# Mutating a minibinder against a NUDIX domain protein

The starting design is a 93-residue helical minibinder, modelled against a NUDIX domain-containing protein from Bacillales. Its first helix lies across the target's strands, flanked by the second and third helices, and its N-terminal loop adds further contacts.

Target sequence: MFIVNVEGAIYKNEKWLLIRRSEKEEHAGGTLSLVGGKVDYEGTSSDILERTLIREIYEEVGIEVSNLRYVNSSSFVTDLGLHVVDIVFLCDHKSGEAYAKSPDEVDSFLDVNSRNIK

Starting binder sequence: MRLYSERYSKMSLLSAMAIYLAKKFGLSLDTISDYLNRIMDDEDLFKRASDLAEKLFYEYIESGEDDEISDENAKKFYKFMKKLAEERAEKLR

Co-folded model of the target and the binder:
Amino acid sequence: MFIVNVEGAIYKNEKWLLIRRSEKEEHAGGTLSLVGGKVDYEGTSSDILERTLIREIYEEVGIEVSNLRYVNSSSFVTDLGLHVVDIVFLCDHKSGEAYAKSPDEVDSFLDVNSRNIK
Amino acid sequence: MRLYSERYSKMSLLSAMAIYLAKKFGLSLDTISDYLNRIMDDEDLFKRASDLAEKLFYEYIESGEDDEISDENAKKFYKFMKKLAEERAEKLR
């Protein structure tokens, strides 16, 4: 069985959004990544990848995105032996200002041209 | 629930850098996707590309004084990705 993970590269005003993973995370706390998360049960539905990514971004950093465009997918096996498909989208910023909305998953966020620790 | 491996962080940063290059140099997403696909199919190429992407992001973050990743470093990374994608193509002939 595969876990499906989605990630968003968010571009606004020449800035990228990266997050620093919470030190509370089981593995790799303190590392940088794109914003994202895994697909959960939502019953029978369409656009599950895009809807999941939009939801995860809002829940983690409090911003809205639009115009999701597929970039790449890949697969790997986690340290715990779990099989993952990871899917990356390019996203446009729509509204809101990023902050560490979900502190259990995000310690802080960084854009490419700023080091704001939130 | 979120699951992590070292590969996930490296993939994220490599993807972020590649997309940055596409925006900076006016490359299509198809071009960047092709480079990523070629590189990610080979563990050696992936390690070399992702290590460099990670290094450049952390160096930029720790510098504290630049508005963005320098043009010199962006061009360096772009040339490196292109070289690796071409190296992958040669292996498959």

All structures and mutation effects here come from computation, not measurement. Each mutant is built from and compared with the reference, the best design so far. Residues are the binder's unless marked as the target's.

## Tyr4Phe, Ser12Asn, Lys23Asn

Problem: Tyr4 rests on target Arg21, His27 and Ala28, Ser12 hydrogen-bonds to target Glu7, and Lys23 lies against target Tyr11. Are these mutations likely to reinforce the interaction?

Solution: No, it is likely undermined, and severely. Phe4 leaves target Arg21. Asn12 keeps its hydrogen bond, but Ser9 loses one to the target's Leu32 backbone, so the larger residue may unsettle helix 1.

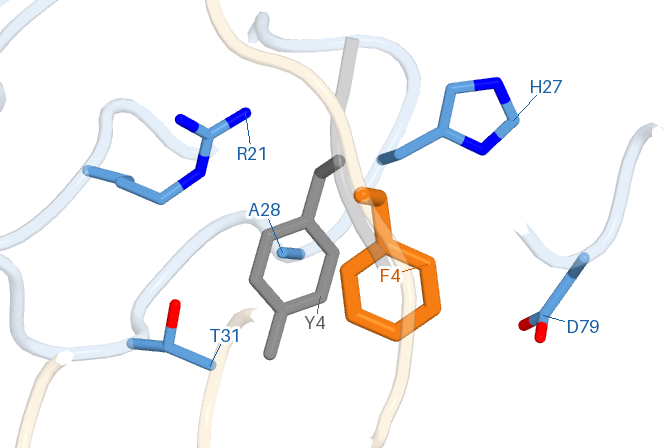
Tyr4Phe beside target Arg21, His27 and Ala28, with the old side chain gray, the new one orange and target residues blue. Throughout, dashed lines are the polar contacts of just the one model drawn; a bond that most other predictions lack is treated as absent in the text.

## Arg7Ile, Met11Phe, Ser12Arg

Problem: Arg7 and Met11 lean on target Phe76, while Ser12 sits against target Glu7 and Ser33. Which way does predicted affinity move?

Solution: Sharply downward. The binder can no longer be placed reliably, so its contacts offer no explanation. Crowding by Phe11 or Arg12 is one possibility.

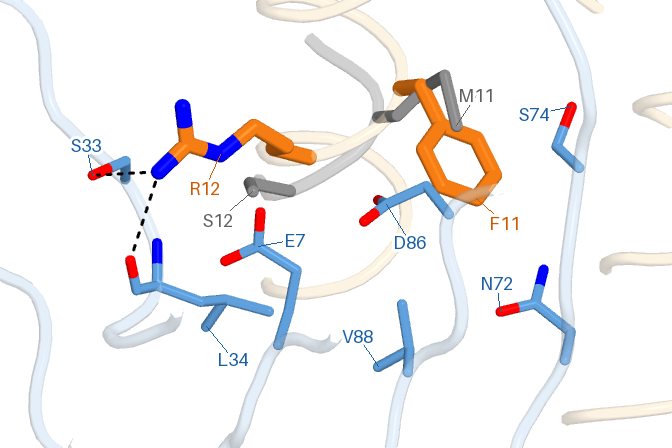
Ser12Arg and Met11Phe near target Glu7, Ser33 and Asp86.

## Leu3Asn, Ile61Tyr

Problem: Leu3 touches target Ile3, and Ile61 touches target Leu32 and Leu110. Is this mutant expected to be a worse binder than the reference?

Solution: No, it is predicted to bind about the same. Asn3 leaves target Ile3, while Tyr61 keeps both leucines and hydrogen-bonds to target Ser108. Loss and gain may cancel, and the reference stays.

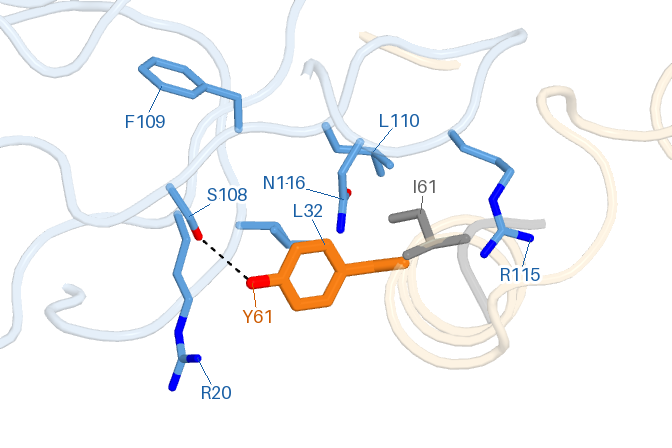
Ile61Tyr near target Leu32, Ser108 and Leu110.

## Arg2Ser, Leu3Val

Problem: Arg2 sits near the like charge of target Arg21, and Leu3 touches target Ile3. In choosing designs to keep, should we expect weaker binding from this mutant?

Solution: No, it is predicted to bind better, and it becomes the reference. Val3 contacts target Ile3, Lys38 and Val84, and Tyr4 now hydrogen-bonds to target Arg21. Both relief of repulsion and a snugger loop could contribute.

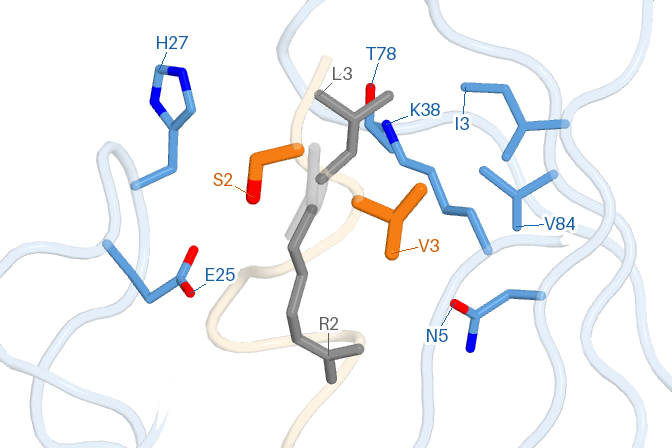
Leu3Val and Arg2Ser near target Ile3, Lys38 and Val84.

## Ser15Tyr, Asn37Ser, Glu68Pro

Problem: Ser15 touches target Val88. Asn37 now only grazes target Asn72 and Ser73, and Glu68 grazes target Asn113. Is predicted binding lost?

Solution: No, it is gained, and these mutations carry forward. Tyr15 covers target Val88 and hydrogen-bonds to target Asn72 and Ser74, a plausible fit for a ring with a polar tip. Ser37 also bonds to target Asn72, so credit may be shared, while Pro68 has no lasting contact.

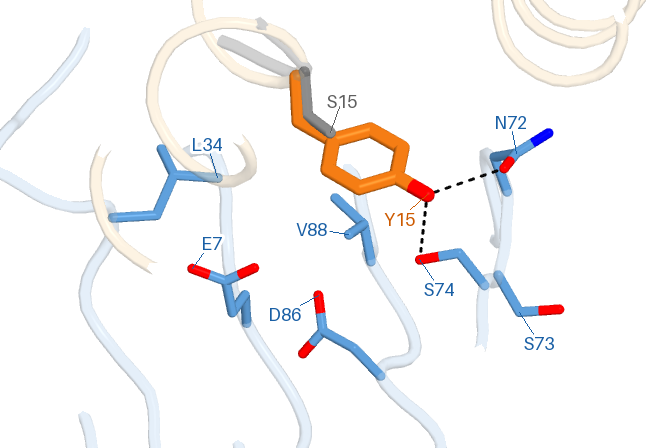
Ser15Tyr near target Asn72, Ser74 and Val88.

## Tyr8Gly, Tyr20Ile

Problem: Tyr8 hydrogen-bonds to target Asn5 and Glu7, and Tyr20 rests on target Trp16. What is the predicted binding outcome?

Solution: No meaningful shift, so the reference stays. Gly8 gives up those bonds, while Ile20 still meets target Trp16. The binder repositions and Met1 finds new partners, which may offset the loss.

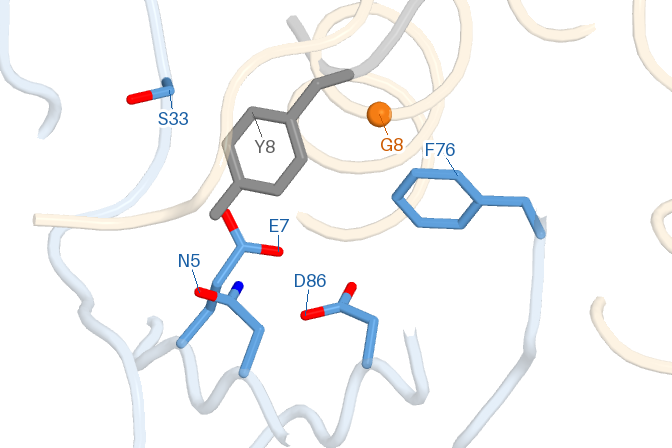
Tyr8Gly near target Asn5, Glu7 and Phe76.

## Ala16Ile, Tyr58Glu, Glu65Tyr

Problem: Ala16 sits on target Leu34, Tyr58 covers target Leu32 and bonds to its backbone, and Glu65 brushes target Arg115. Is the interaction likely to be reinforced?

Solution: No, it is likely much undermined. Ile16 adds target Trp16 and Leu18, but Leu13 loses the latter, suggesting crowding. Neither Glu58 nor Tyr65 holds a contact, and losing the Tyr58 ring probably costs too.

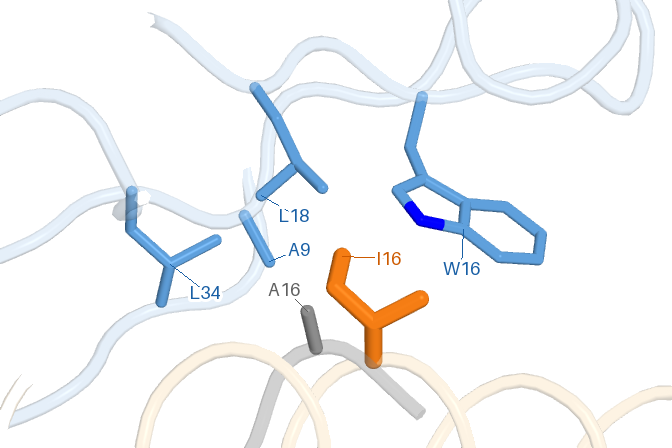
Ala16Ile near target Trp16, Leu18 and Leu34.

## Tyr20Ile, Phe57Leu, Asp67Lys

Problem: Tyr20 touches target Trp16, Phe57 touches target Trp16 and Leu18, and Asp67 has no stable partner. In which direction does modelled affinity move?

Solution: Upward, making this the reference. Ile20 and Leu57 both reach target Val112, Ile19 and Lys23 join Ile20 on target Trp16, and Lys24 bonds to the target's Ser114 backbone. Lys67 only skims target Asn113. Smaller aliphatic residues may let this region nest more closely, though no mutation is tested alone.

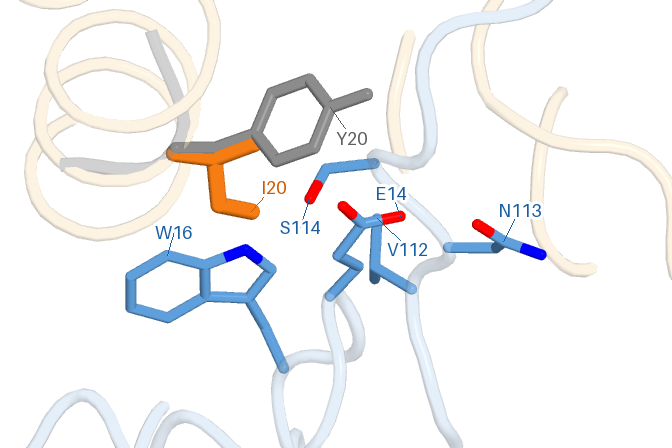
Tyr20Ile near target Trp16 and Val112.

## Met1Arg, Ser2Arg, Ser9Val

Problem: Met1 contacts target Lys38 and Leu82, Ser2 is scarcely engaged, and Ser9 hydrogen-bonds to the target's Leu32 backbone. Is this a worse binder in the prediction?

Solution: Yes, it is predicted to bind worse, and the reference stands. Arg2 forms a salt bridge with target Glu60 but sits near target Arg21, which Tyr4 abandons. Arg1 hardly engages, and Val9 lacks serine's hydroxyl. The lost hydrogen bonds may outweigh the salt bridge.

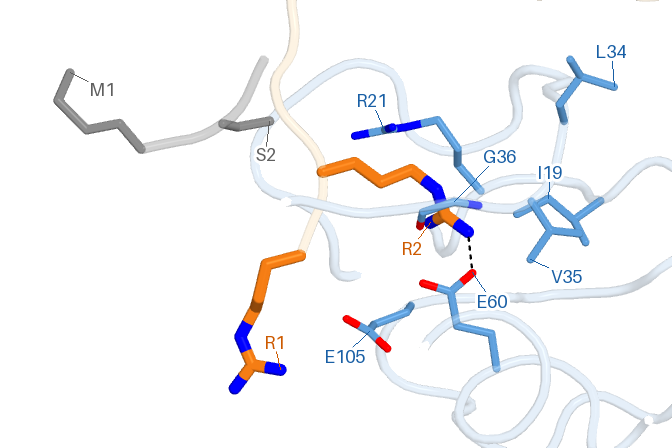
Ser2Arg and Met1Arg near target Arg21, Gly36 and Glu60, with the old binder laid onto the new pose.

## Leu13Glu, Tyr15Phe, Asp66Glu

Problem: Leu13 packs against target Leu18 and Leu32, Tyr15 bonds to target Asn72 and Ser74, and Asp66 grazes target Asn113. Should this candidate be expected to bind worse than the reference?

Solution: Yes, far worse by prediction. Glu13 loses target Leu18, Phe15 cannot make tyrosine's hydrogen bonds, and Ser9 and Tyr58 both release the target's Leu32 backbone. Glu66 changes little. A charge among leucines is a likely cause.

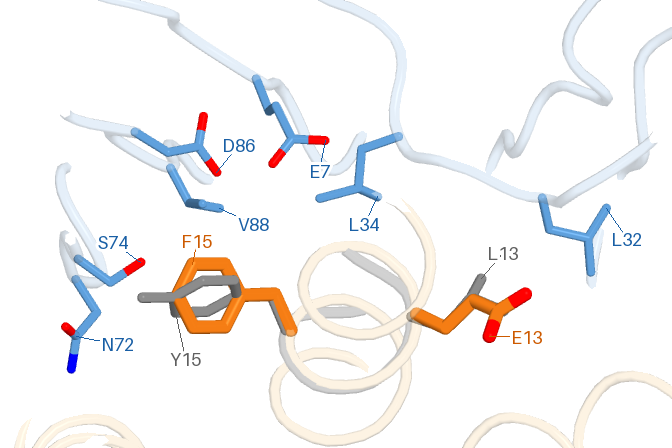
Tyr15Phe and Leu13Glu near target Leu32, Asn72 and Ser74.

## Tyr4Asn, Tyr15Phe, Lys24Tyr

Problem: Tyr4 hydrogen-bonds to target Arg21 and Gly36, Tyr15 to target Asn72 and Ser74, and Lys24 to the target's Ser114–Asn116 loop. Does the prediction show a loss of binding?

Solution: Yes, predicted binding declines, so nothing is kept. Asn4 disengages, Phe15 packs without bonding, and Tyr24 simply lies on target Arg115 and Ile117. Packing apparently does not replace the hydrogen bonds.

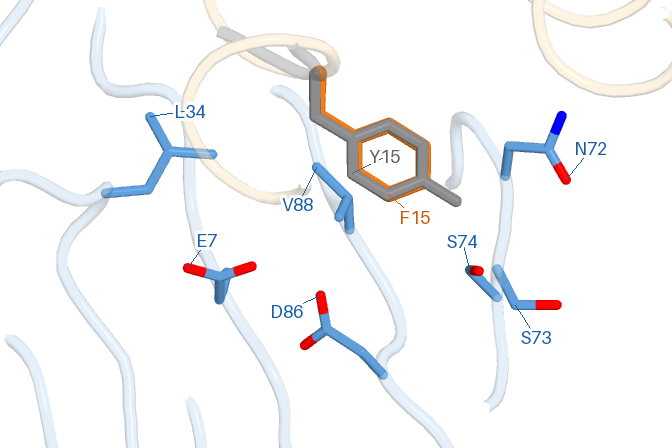
Tyr15Phe near target Asn72, Ser74 and Val88.

## Tyr8Arg, Tyr15Gln, Pro68Glu

Problem: Tyr8 bonds to target Asn5 and Glu7, Tyr15 spans target Asn72, Ser74 and Val88, and Pro68 now rests on target Asn113, Arg115 and Ile117. What outcome is expected for binding?

Solution: A predicted reduction, leaving the reference in place. Glu68 gains a salt bridge to target Arg115, but Arg8 approaches the like charge of target Arg21, and Gln15 retains only target Val88. Polarity alone seems no substitute for tyrosine's shape and reach.

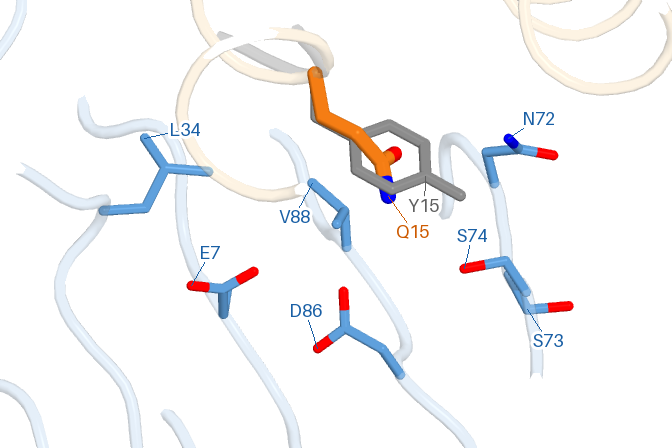
Tyr15Gln near target Asn72, Ser74 and Val88.

## Met1Arg, Tyr15Ser, Lys23Leu

Problem: Met1 touches target Leu82, and Tyr15 covers target Val88. Lys23 lies on target Tyr11 and Trp16, near the positive target Arg69. Is a reinforced interaction likely?

Solution: No, it is likely undermined. Leu23 removes the charge clash and meets target Trp16 and Leu90, but Arg1 leaves target Leu82 and Ser15 hardly reaches the surface. The missing tyrosine is the probable cost.

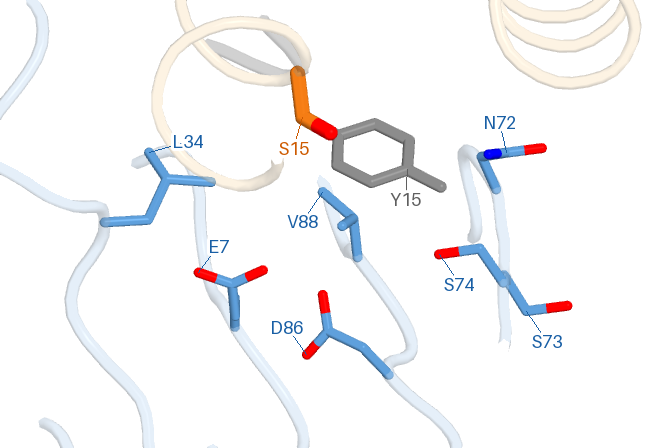
Tyr15Ser near target Asn72, Ser74 and Val88.

## Met1Arg, Met11Val, Leu14Phe

Problem: Met1 contacts target Lys38 and Leu82, Met11 contacts target Phe76 and Asp86, and Leu14 has no regular partner. Where does predicted affinity go?

Solution: Nowhere; it stays about level, and the reference is retained. Arg1 keeps its backbone bond to target Lys38, Val11 keeps target Phe76, and Phe14 remains unengaged. These positions appear tolerant, suggesting that Met1Arg is not the main problem in earlier mutants.

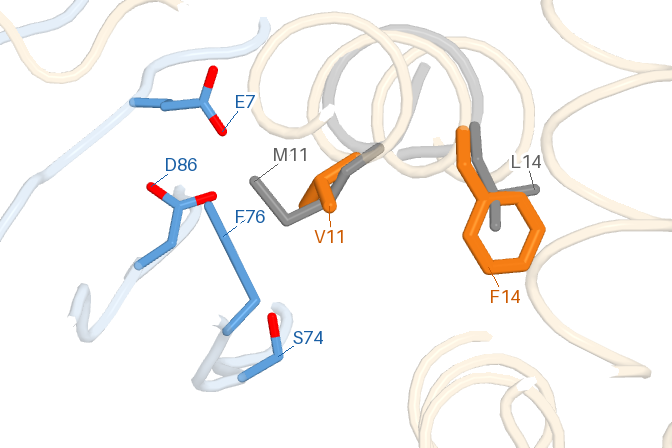
Met11Val and Leu14Phe, shown with target Phe76 and Asp86.

## Ser9Lys, Ile69Phe

Problem: Ser9 touches target Thr31 and bonds to the target's Leu32 backbone. Ile69 rests on target Val112 and pairs backbones with target Asn113. Is the mutant predicted to be the poorer binder?

Solution: Yes, it is expected to bind worse and is set aside. Lys9 loses the hydrogen bond, and Phe69 keeps the backbone pairing but leaves target Val112. Either side chain may be too large for its site.

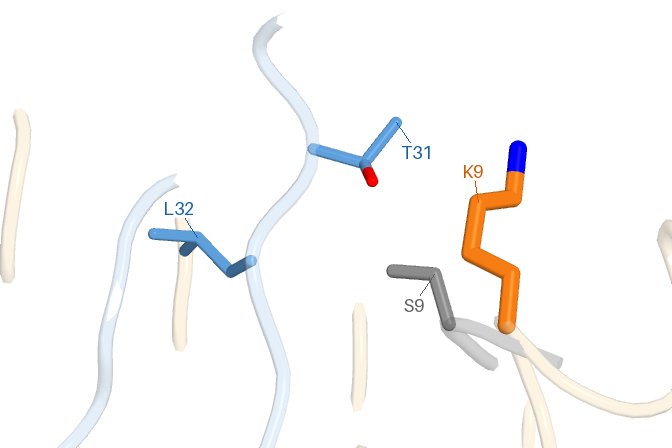
Ser9Lys beside target Thr31 and Leu32.

## Ile19Phe, Ile61Val, Pro68Tyr

Problem: Ile19 fits against target Ala9, Trp16 and Val71, Ile61 against target Leu110, and Pro68 against target Asn113, Arg115 and Ile117. Before keeping or discarding this mutant, should we expect it to trail the reference?

Solution: Yes, its predicted binding is far worse. Yet Phe19 adds target Val88, Val61 adds target Leu32, and Tyr68 bonds to target Arg115, so their contacts do not explain the drop. Ser9 lets go of target Thr31 and Leu32, hinting that Phe19 may displace helix 1.

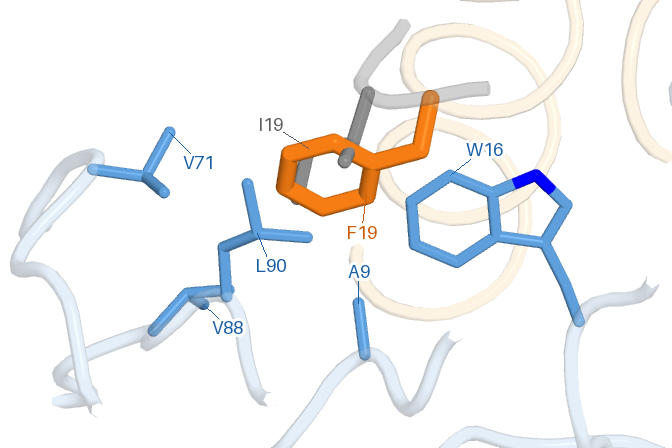
Ile19Phe near target Ala9, Trp16, Val71 and Val88.

## Met11Val, Tyr15Val, Ser33Asn

Problem: Met11 touches target Phe76 and Asp86, Tyr15 bonds to target Asn72 and Ser74, and Ser33 bonds to target Val71 and Asn72. Is modelled binding lost?

Solution: Yes, it declines in the model, and the reference holds. Val15 keeps only target Val88, Asn33 drops the bond to the target's Val71 backbone, and Ser37 releases target Asn72. Since Val11 is tolerated in an earlier mutant, the thinned polar network is the likelier cause.

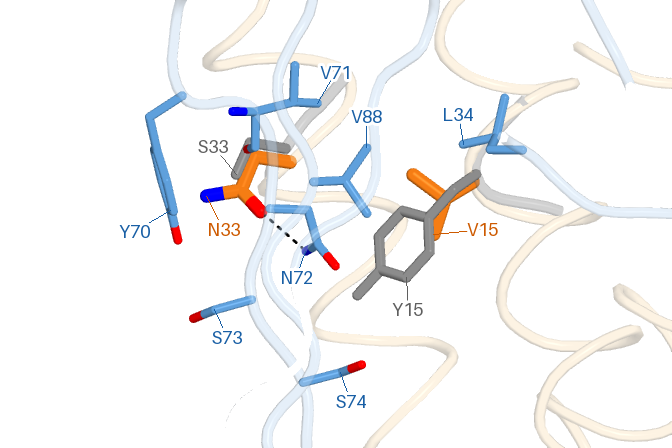
Tyr15Val and Ser33Asn near target Val71, Asn72 and Val88.

## Arg7Trp, Tyr8Glu, Ser9Asp

Problem: Arg7 grazes target Phe76, Tyr8 bonds to target Asn5 and Glu7, and Ser9 bonds to the target's Leu32 backbone. What is the computed outcome for binding?

Solution: A large predicted reduction, so the reference stays. Trp7 and Glu8 lie on target Phe76, Asp9 shifts to target Ala28, and the hydrogen bonds disappear. The acids may be repelled by target Glu7, and aspartate cannot ordinarily donate a hydrogen bond as serine does.

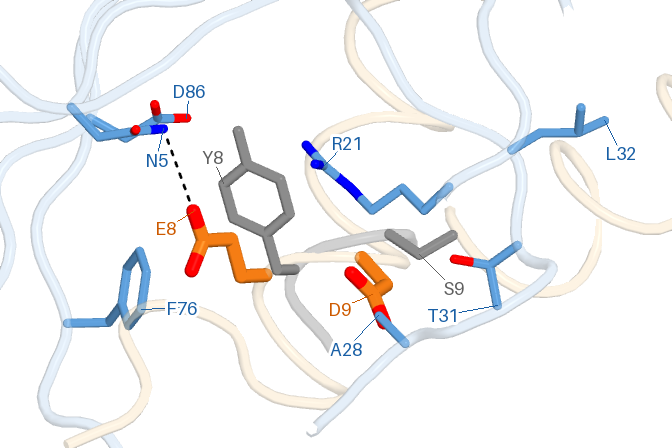
Tyr8Glu and Ser9Asp near target Asn5, Leu32 and Phe76.

## The best design

The best design carries Arg2Ser, Leu3Val, Ser15Tyr, Tyr20Ile, Asn37Ser, Phe57Leu, Asp67Lys and Glu68Pro. It is predicted to bind far better than the starting design, with a confidently modelled interface.

Final binder sequence: MSVYSERYSKMSLLYAMAIILAKKFGLSLDTISDYLSRIMDDEDLFKRASDLAEKLLYEYIESGEDKPISDENAKKFYKFMKKLAEERAEKLR

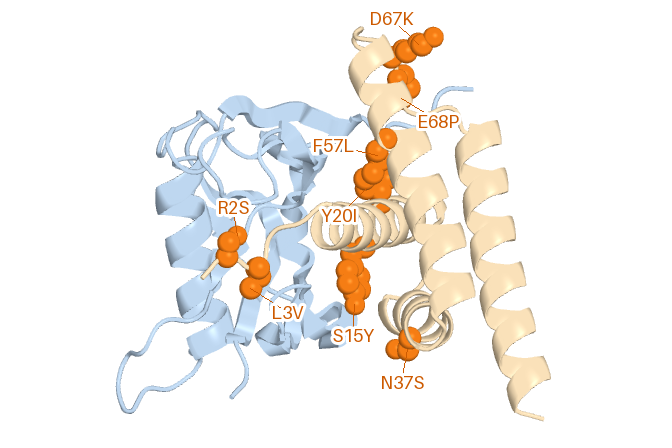
The final complex, with the target pale blue, the binder pale orange and side chains that differ from the start as orange spheres.

## What this target wants

Because mutations come in groups, preferences at single positions are inferences. The predictions favor tyrosine at binder position 15, covering target Val88 while bonding to target Asn72 and Ser74, supported by serines at 33 and 37. They also favor small hydroxyl residues at 9 and 12, facing the target's Leu32 backbone and Glu7.

On the target's hydrophobic surface around Trp16, Leu18, Leu34 and Val112, they favor compact nonpolar residues: Leu13, Ala16, Ile19, Ile20 and Leu57. Tyr58 on target Leu32, Tyr4 on target Arg21 and Lys24 at the target's Ser114–Asn116 loop complete the hold. Positions 1, 11 and 14 allow some variation.

The predictions disfavor extra bulk at 9, 12, 16 and 19, acids at 8, 9, 13 and 58, and arginine near target Arg21. A new contact or salt bridge seldom appears to repay the loss of established hydrogen bonds.